# Mutations in a nanobody against a Streptomyces DNA-binding protein

The target was a DNA-binding protein from Streptomyces.

Target sequence: MASQHLRPGHLTAEQTRQVLGITAGALRQLVYRGQLTRSGGTERHPCYAVADVTALVFKRRERKVA

Starting nanobody, numbered sequentially along the chain: EVQLVESGGGLVQPGGSLTLSCAASGFTISSSAMAWYRQAPGKKRELVAAINSEGVALYMDSVKGRFTISRDNAKNSVYLQMNSLRAEDTAVYYCARIRTGYGDVDSWGQGTLVTVSS

This is the structural model for those sequences.
């Protein structure tokens, strides 16, 4: 089911939520605020770049150095 | 030119461990995001883990807590430590370079086979 049309270097919305540990609503807010931008897919099935999602992991963990 | 060469694959029992290595040439990994992908027989290639140029790692849920991606810029190499291996981890593992900012994979290695079997 997962990854049917996923291009290398991109994550589905589900994968993005899972790796960031956030809800669907929180993901929509990140996109609405411009903190994450769709890299492909469709509006109903968006994809996000692995590099962009990884950068958000860093920002969410800035207080936990090392 | 640009080459990625994986090594370290093999046959291992469930619960076992392996370390994969990826030696890069033709570019300096220090400015690149790097990733490991895997492809099981009859399945599409899927992301396992990624690491950006600053050393921040991202893991897919299926491997989180069991696998660790790392980079050694001085050796121009990327590693994947795989612990608590399961039959479902059986696949050809590929090293990949990801373009910064856009996420596209632009280079792949030849792959190294990991077989987890009794």
């Amino acid at each position: 089911m997962a990854s049917q049309h996923l291009r290398p270097g991109h994550l589905t919305a589900e994968q993005t939520r899972q790796v960031l540990g956030i809800t669907a609503g929180a993901l929509r807010q990140l996109v609405y605020r411009g903190q994450l931008t769709r890299s492909g897919g469709t509006e109903r099935h968006p994809c996000y770049a692995v590099a962009d999602v990884t950068a958000l992991v860093f920002k969410r963990r800035e207080r936990k150095v090392a | 030119e640009v080459q990625l060469v994986e090594s370290g694959g093999g046959l291992v029992q469930p619960g076992g461990s392996l370390t994969l290595s990826c030696a890069a040439s033709g570019f300096t990994i220090s400015s690149s995001a790097m990733a490991w992908y895997r492809q099981a027989p009859g399945k599409k290639r899927e992301l396992v883990a990624a690491i950006n140029s600053e050393g921040v790692a991202l893991y897919m849920d299926s491997v989180k807590g069991r696998f660790t991606i790392s980079r050694d810029n001085a050796k121009n190499s990327v590693y994947l430590q795989m612990n608590s291996l399961r039959a479902e981890d059986t696949a050809v593992y590929y090293c990949a370079r990801i373009r910064t900012g856009y996420g596209d994979v632009d280079s792949w290695g030849q792959g190294t086979l990991v077989t987890v079997s009794s």

All structures were modeled, and every statement about binding is a prediction drawn from them, not a measurement.

## 1. Asp104Leu

Leucine replaced CDR3 Asp104, which hydrogen-bonded to target His10. The variant scored far below the starting design and could not be placed confidently on the target. Leucine's side chain cannot form hydrogen bonds, which probably mattered here.

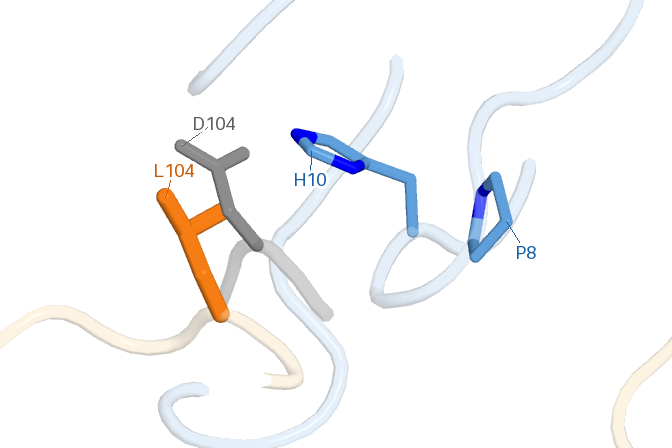
Asp104Leu is shown with the old side chain in gray, the new in orange, and target Pro8 and His10 in blue. Throughout, dashed lines are the polar contacts of just the one model drawn; the description keeps to bonds found in a majority of the models.

## 2. Gly103Phe

CDR3 Gly103, which brushed target Pro8, Gly9, His10 and Ala49, became phenylalanine. Predicted affinity was much lower than for the starting design, and no reliable pose emerged. A rigid aromatic ring may have been hard to accommodate so near the target.

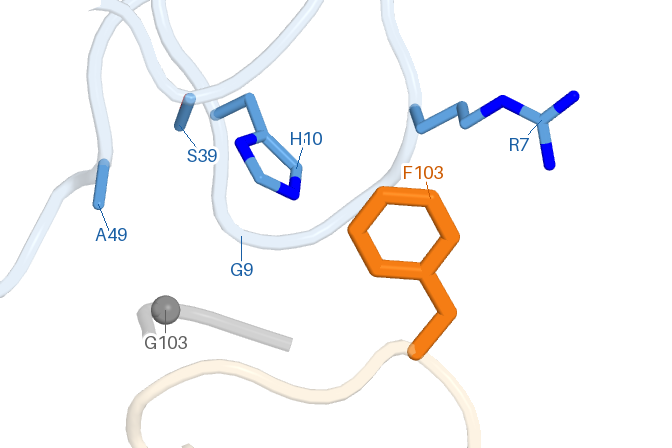
Gly103Phe is overlaid on the earlier pose near target Gly9, His10 and Ala49.

## 3. Leu58Ile

Isoleucine replaced CDR2 Leu58, which lay against target Val19, Val53 and Thr54. The variant ranked higher and became the running best. Ile58 kept the contacts with Val19 and Thr54 but not Val53. Contacts alone did not explain the gain, although branching nearer the backbone may have suited this helical surface.

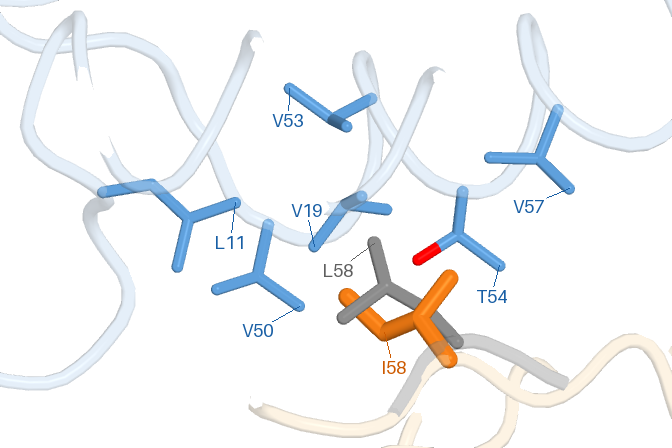
Leu58Ile is shown beside target Val19, Val53 and Thr54.

## 4. Asp104Asn

Binder Asp104, which now formed a salt bridge with target Arg7 besides its bond to His10, became asparagine. The variant scored level with the running best and was not retained. Asn104 hydrogen-bonded to both partners, suggesting that polar bonding mattered more than charge.

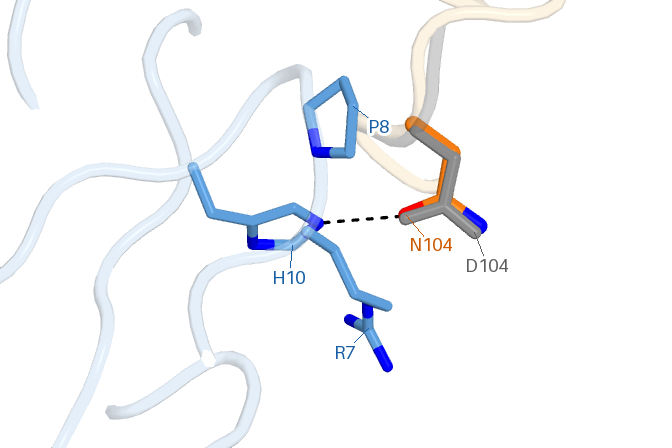
Asp104Asn is shown with target Arg7, Pro8 and His10.

## 5. Ile58Phe/Gly103Val

This trial enlarged binder Ile58, which contacted target Val19 and Thr54, and Gly103, which skimmed target Pro8, Gly9 and His10. The pair ranked far below the running best, without a dependable pose. Crowding at either position was plausible, but the effects could not be separated.

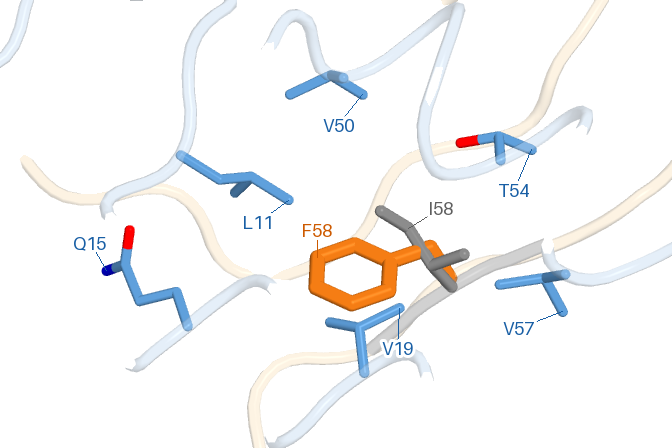
Ile58Phe is overlaid on the earlier pose near target Val19 and Thr54.

## 6. Tyr102Phe/Asp104Ile

Two CDR3 residues lost their polar groups: Tyr102, which grazed target His10 and Ala49, and Asp104, which bonded to Arg7 and His10. The variant was expected to be a weaker binder than the running best. Phe102 only brushed target His10 and Ser39, and Ile104 only Pro8 and His10. The lost bonds at 104 were the likely cause, consistent with trial 1.

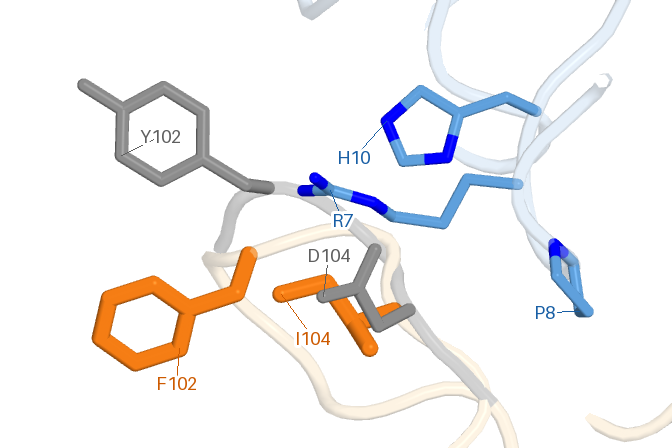
Tyr102Phe/Asp104Ile is shown with target Arg7, Pro8 and His10.

## 7. Arg99Asn/Tyr102Ser

In CDR3, asparagine replaced Arg99, which had no lasting target contact, and serine replaced Tyr102, which lightly touched target His10 and Ala49. Predicted affinity was higher, and both mutations joined the running best. Asn99 likewise lacked a stable partner, while Ser102 just reached His10. The contacts left the gain unexplained, and neither mutation could be credited alone.

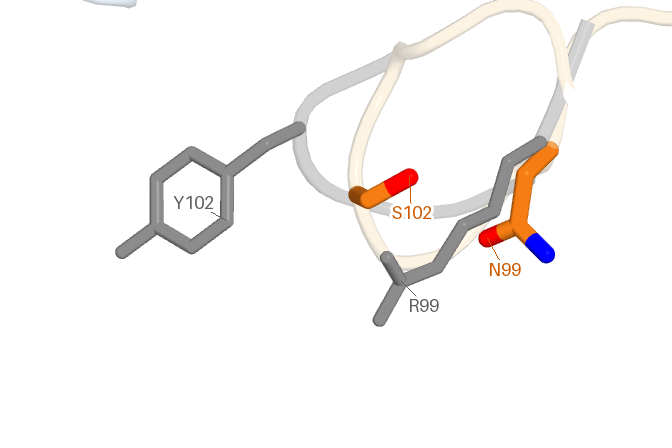
Arg99Asn/Tyr102Ser is shown with no target residue near enough to draw.

## 8. Asn52Ser

CDR2 Asn52, which rested on target Thr54, was shortened to serine. The ranking was essentially unchanged, so asparagine stayed. Ser52 scarcely reached Thr54, while binder Asp61 gained a hydrogen bond to target Gln18. A smaller polar residue seemed tolerable, perhaps helped by that bond.

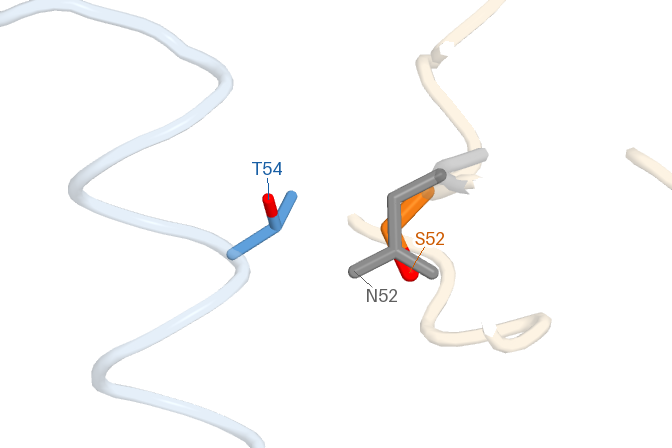
Asn52Ser is shown beside target Thr54.

## 9. Ser102Gly/Gly103Phe

Glycine replaced binder Ser102, which grazed target His10, and phenylalanine replaced Gly103, which brushed Pro8, Gly9 and His10. By the model, this variant was far less likely to bind than the running best. Gly102 had no persistent contact, and Phe103 lay against target Ala49. As in trial 2, the ring was a likely liability, despite having a packing partner.

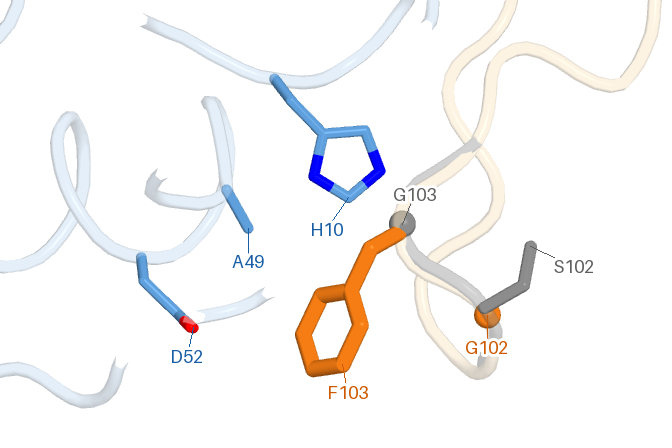
Ser102Gly/Gly103Phe is shown with target His10, Ala49 and Asp52.

## 10. Val56Trp/Tyr59Met

Both mutations fell in CDR2, where Val56 sat against target Thr54, Val57 and Phe58, and Tyr59 skimmed Val19. The variant scored below the running best. Trp56 contacted target Ala55 and Phe58, and Met59 had no stable partner. Tryptophan may have been too large for valine's place on the helix, though its effect was not isolated.

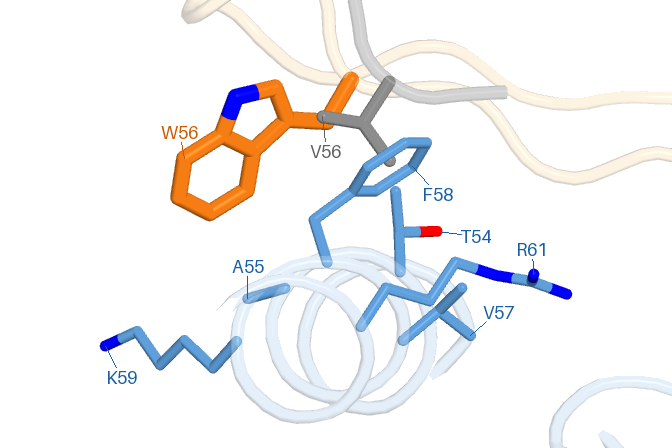
Val56Trp is shown with target Thr54, Ala55, Val57 and Phe58.

## 11. Ile58Met/Gly103Gln

Methionine replaced binder Ile58, which contacted target Val19 and Thr54, and glutamine replaced Gly103, which lightly touched target Pro8 to His10. Predicted affinity stayed about the same, and neither mutation was kept. Met58 preserved both contacts, while Gln103 met target Ala49 and hydrogen-bonded to target Asp52. Position 103 could apparently accept a flexible polar side chain, although the two effects might have offset each other.

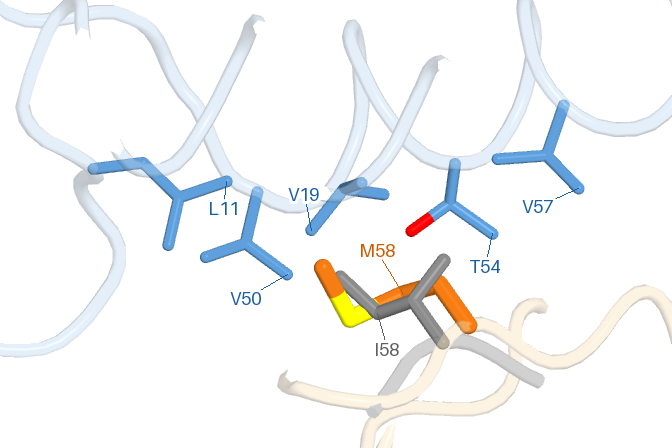
Ile58Met is shown with target Leu11, Val19 and Thr54.

## 12. Asn52Tyr

Binder Asn52, in contact with target Thr54, became tyrosine. The variant ranked much lower than the running best, and the model found no convincing placement. The ring was probably too bulky for the space beside the helix.

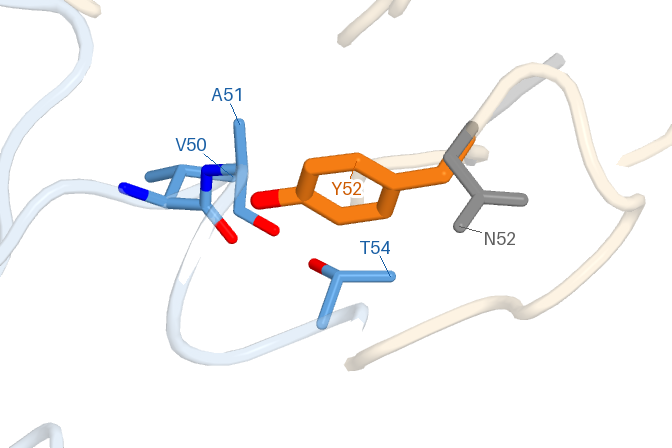
Asn52Tyr is overlaid on the earlier pose near target Val50, Ala51 and Thr54.

## 13. Val105Ala

Alanine replaced CDR3 Val105, which packed against target Pro8 and shared a backbone hydrogen bond with it. Predicted affinity fell far below that of the running best. Ala105 retained both interactions, but binder Ile98 lost its contact with target Val50. Valine's extra methyl groups may have supported the surrounding loop.

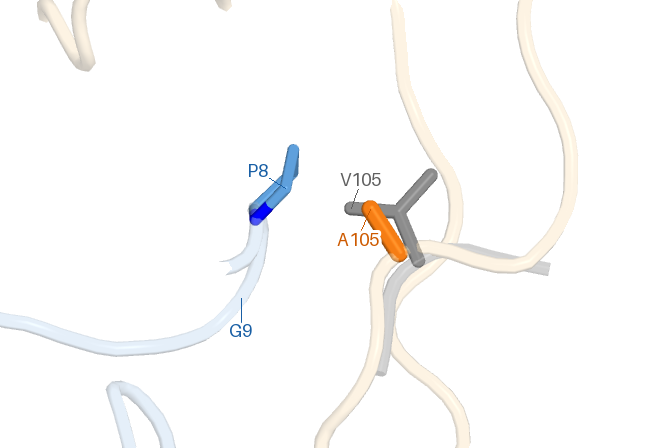
Val105Ala is shown beside target Pro8 and Gly9.

## 14. Asn52Glu

Glutamate took the place of binder Asn52, which leaned on target Thr54. The variant was expected to be a much weaker binder than the running best. Glu52 still touched Thr54, so contacts did not account for the drop. Partly burying a longer, charged side chain was one possible cost.

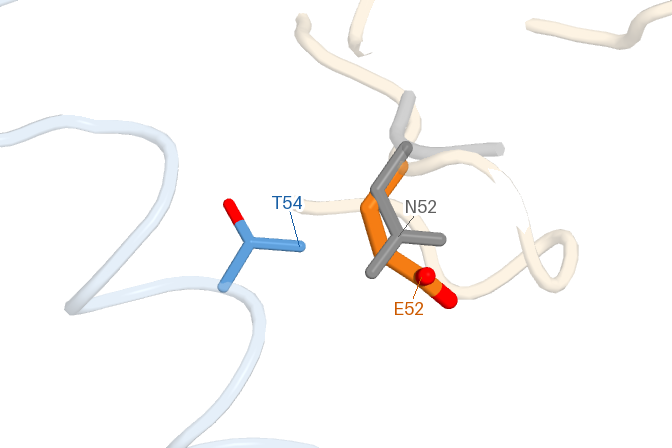
Asn52Glu is shown beside target Thr54.

## 15. Ile58Asn/Asp104Tyr

Asparagine replaced binder Ile58, which lay against target Val19 and Thr54, and tyrosine replaced Asp104, the partner of target Arg7 and His10. The pair scored far below the running best and yielded no trustworthy pose. Losing nonpolar packing at 58, a compact polar group at 104, or both could have been responsible.

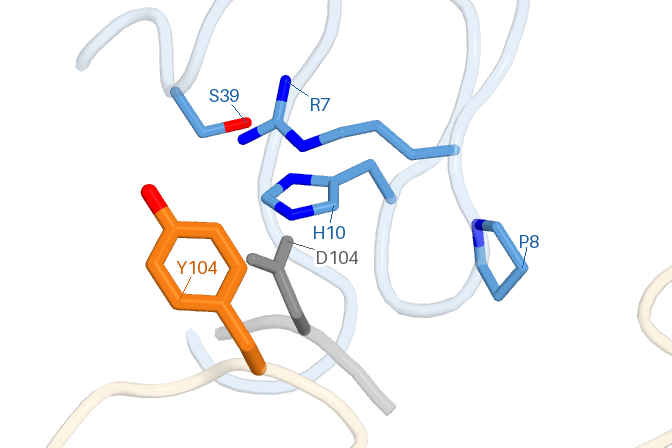
Asp104Tyr is overlaid on the earlier pose near target Arg7 and His10.

## 16. Ala33Val

CDR1 Ala33, which made no consistent target contact, became valine. The variant scored above the running best and replaced it. Val33 reached target Ala51. Binder Asn52 gained hydrogen bonds to the backbone and side chain of target Thr54, and binder Lys44 gained one to target His5. Valine probably filled a small gap and helped seat the interface.

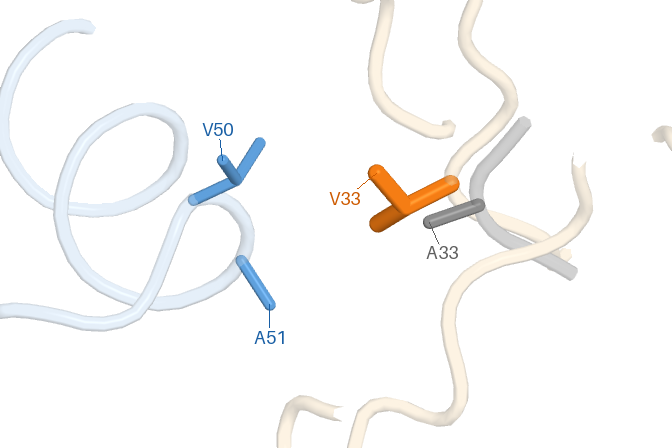
Ala33Val is shown with target Val50 and Ala51.

## 17. Thr100Val/Val105Trp

This trial changed CDR3 Thr100, which contacted target Ala51, and Val105, which held target Pro8 through packing and a backbone hydrogen bond. The variant ranked far below the running best. Val100 kept its contact, but Trp105 only grazed Pro8. Binder Lys44 lost its bond to target His5, Asn52 its bond to the Thr54 backbone, and binder Glu54 its packing against target Phe58. Tryptophan's bulk may have shifted the interface, though neither mutation was tested alone.

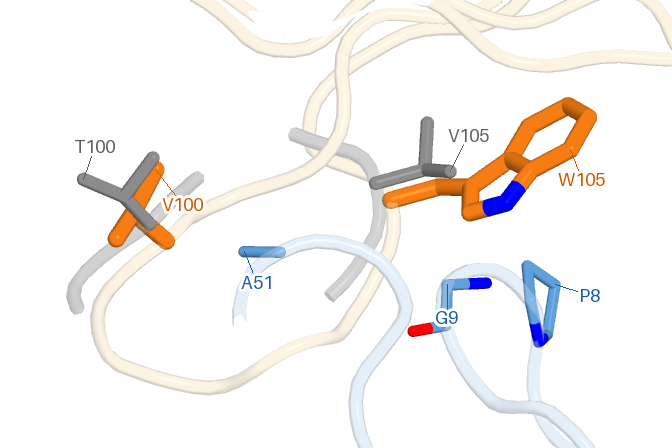
Thr100Val/Val105Trp is shown with target Pro8, Gly9 and Ala51.

## The final design and the target's preferences

The best design, from trial 16, carried Ala33Val/Leu58Ile/Arg99Asn/Tyr102Ser. It ranked far above the start, and its interface was predicted with confidence.

Final sequence: EVQLVESGGGLVQPGGSLTLSCAASGFTISSSVMAWYRQAPGKKRELVAAINSEGVAIYMDSVKGRFTISRDNAKNSVYLQMNSLRAEDTAVYYCARINTGSGDVDSWGQGTLVTVSS

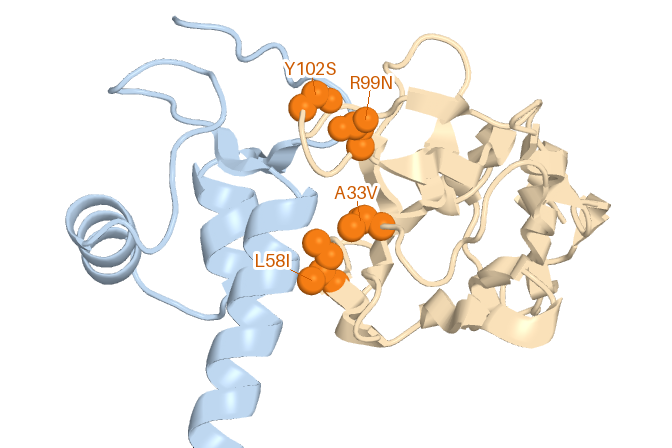
The final complex is shown with the target in pale blue, the binder in pale orange, and side chains differing from the start as orange spheres.

Along target Arg7 to His10, the predictions favored a compact hydrogen-bonding residue at binder position 104, either aspartate or asparagine. At 105 they favored valine, which packed against target Pro8 alongside framework Tyr37 and Trp108.

Against the target's helices, they favored modest nonpolar side chains: valine at 33 facing Ala51, valine at 56 facing Thr54, Val57 and Phe58, and isoleucine at 58 facing Val19 and Thr54. Binder position 52 suited a small, neutral polar residue. Binder Ile98, Thr100, Met60 and Asp61 added contacts but were not tested individually, and Asn99 and Ser102 were favored as a pair.

The predictions disfavored leucine at 104, phenylalanine at 103, alanine at 105, and tyrosine or glutamate at 52. Paired mutations argued less directly against aromatic rings at 56, 58 and 105, and against isoleucine or tyrosine at 104. Overall, the modeled interface preferred closely fitting side chains and preserved polar bonds over added aromatic bulk.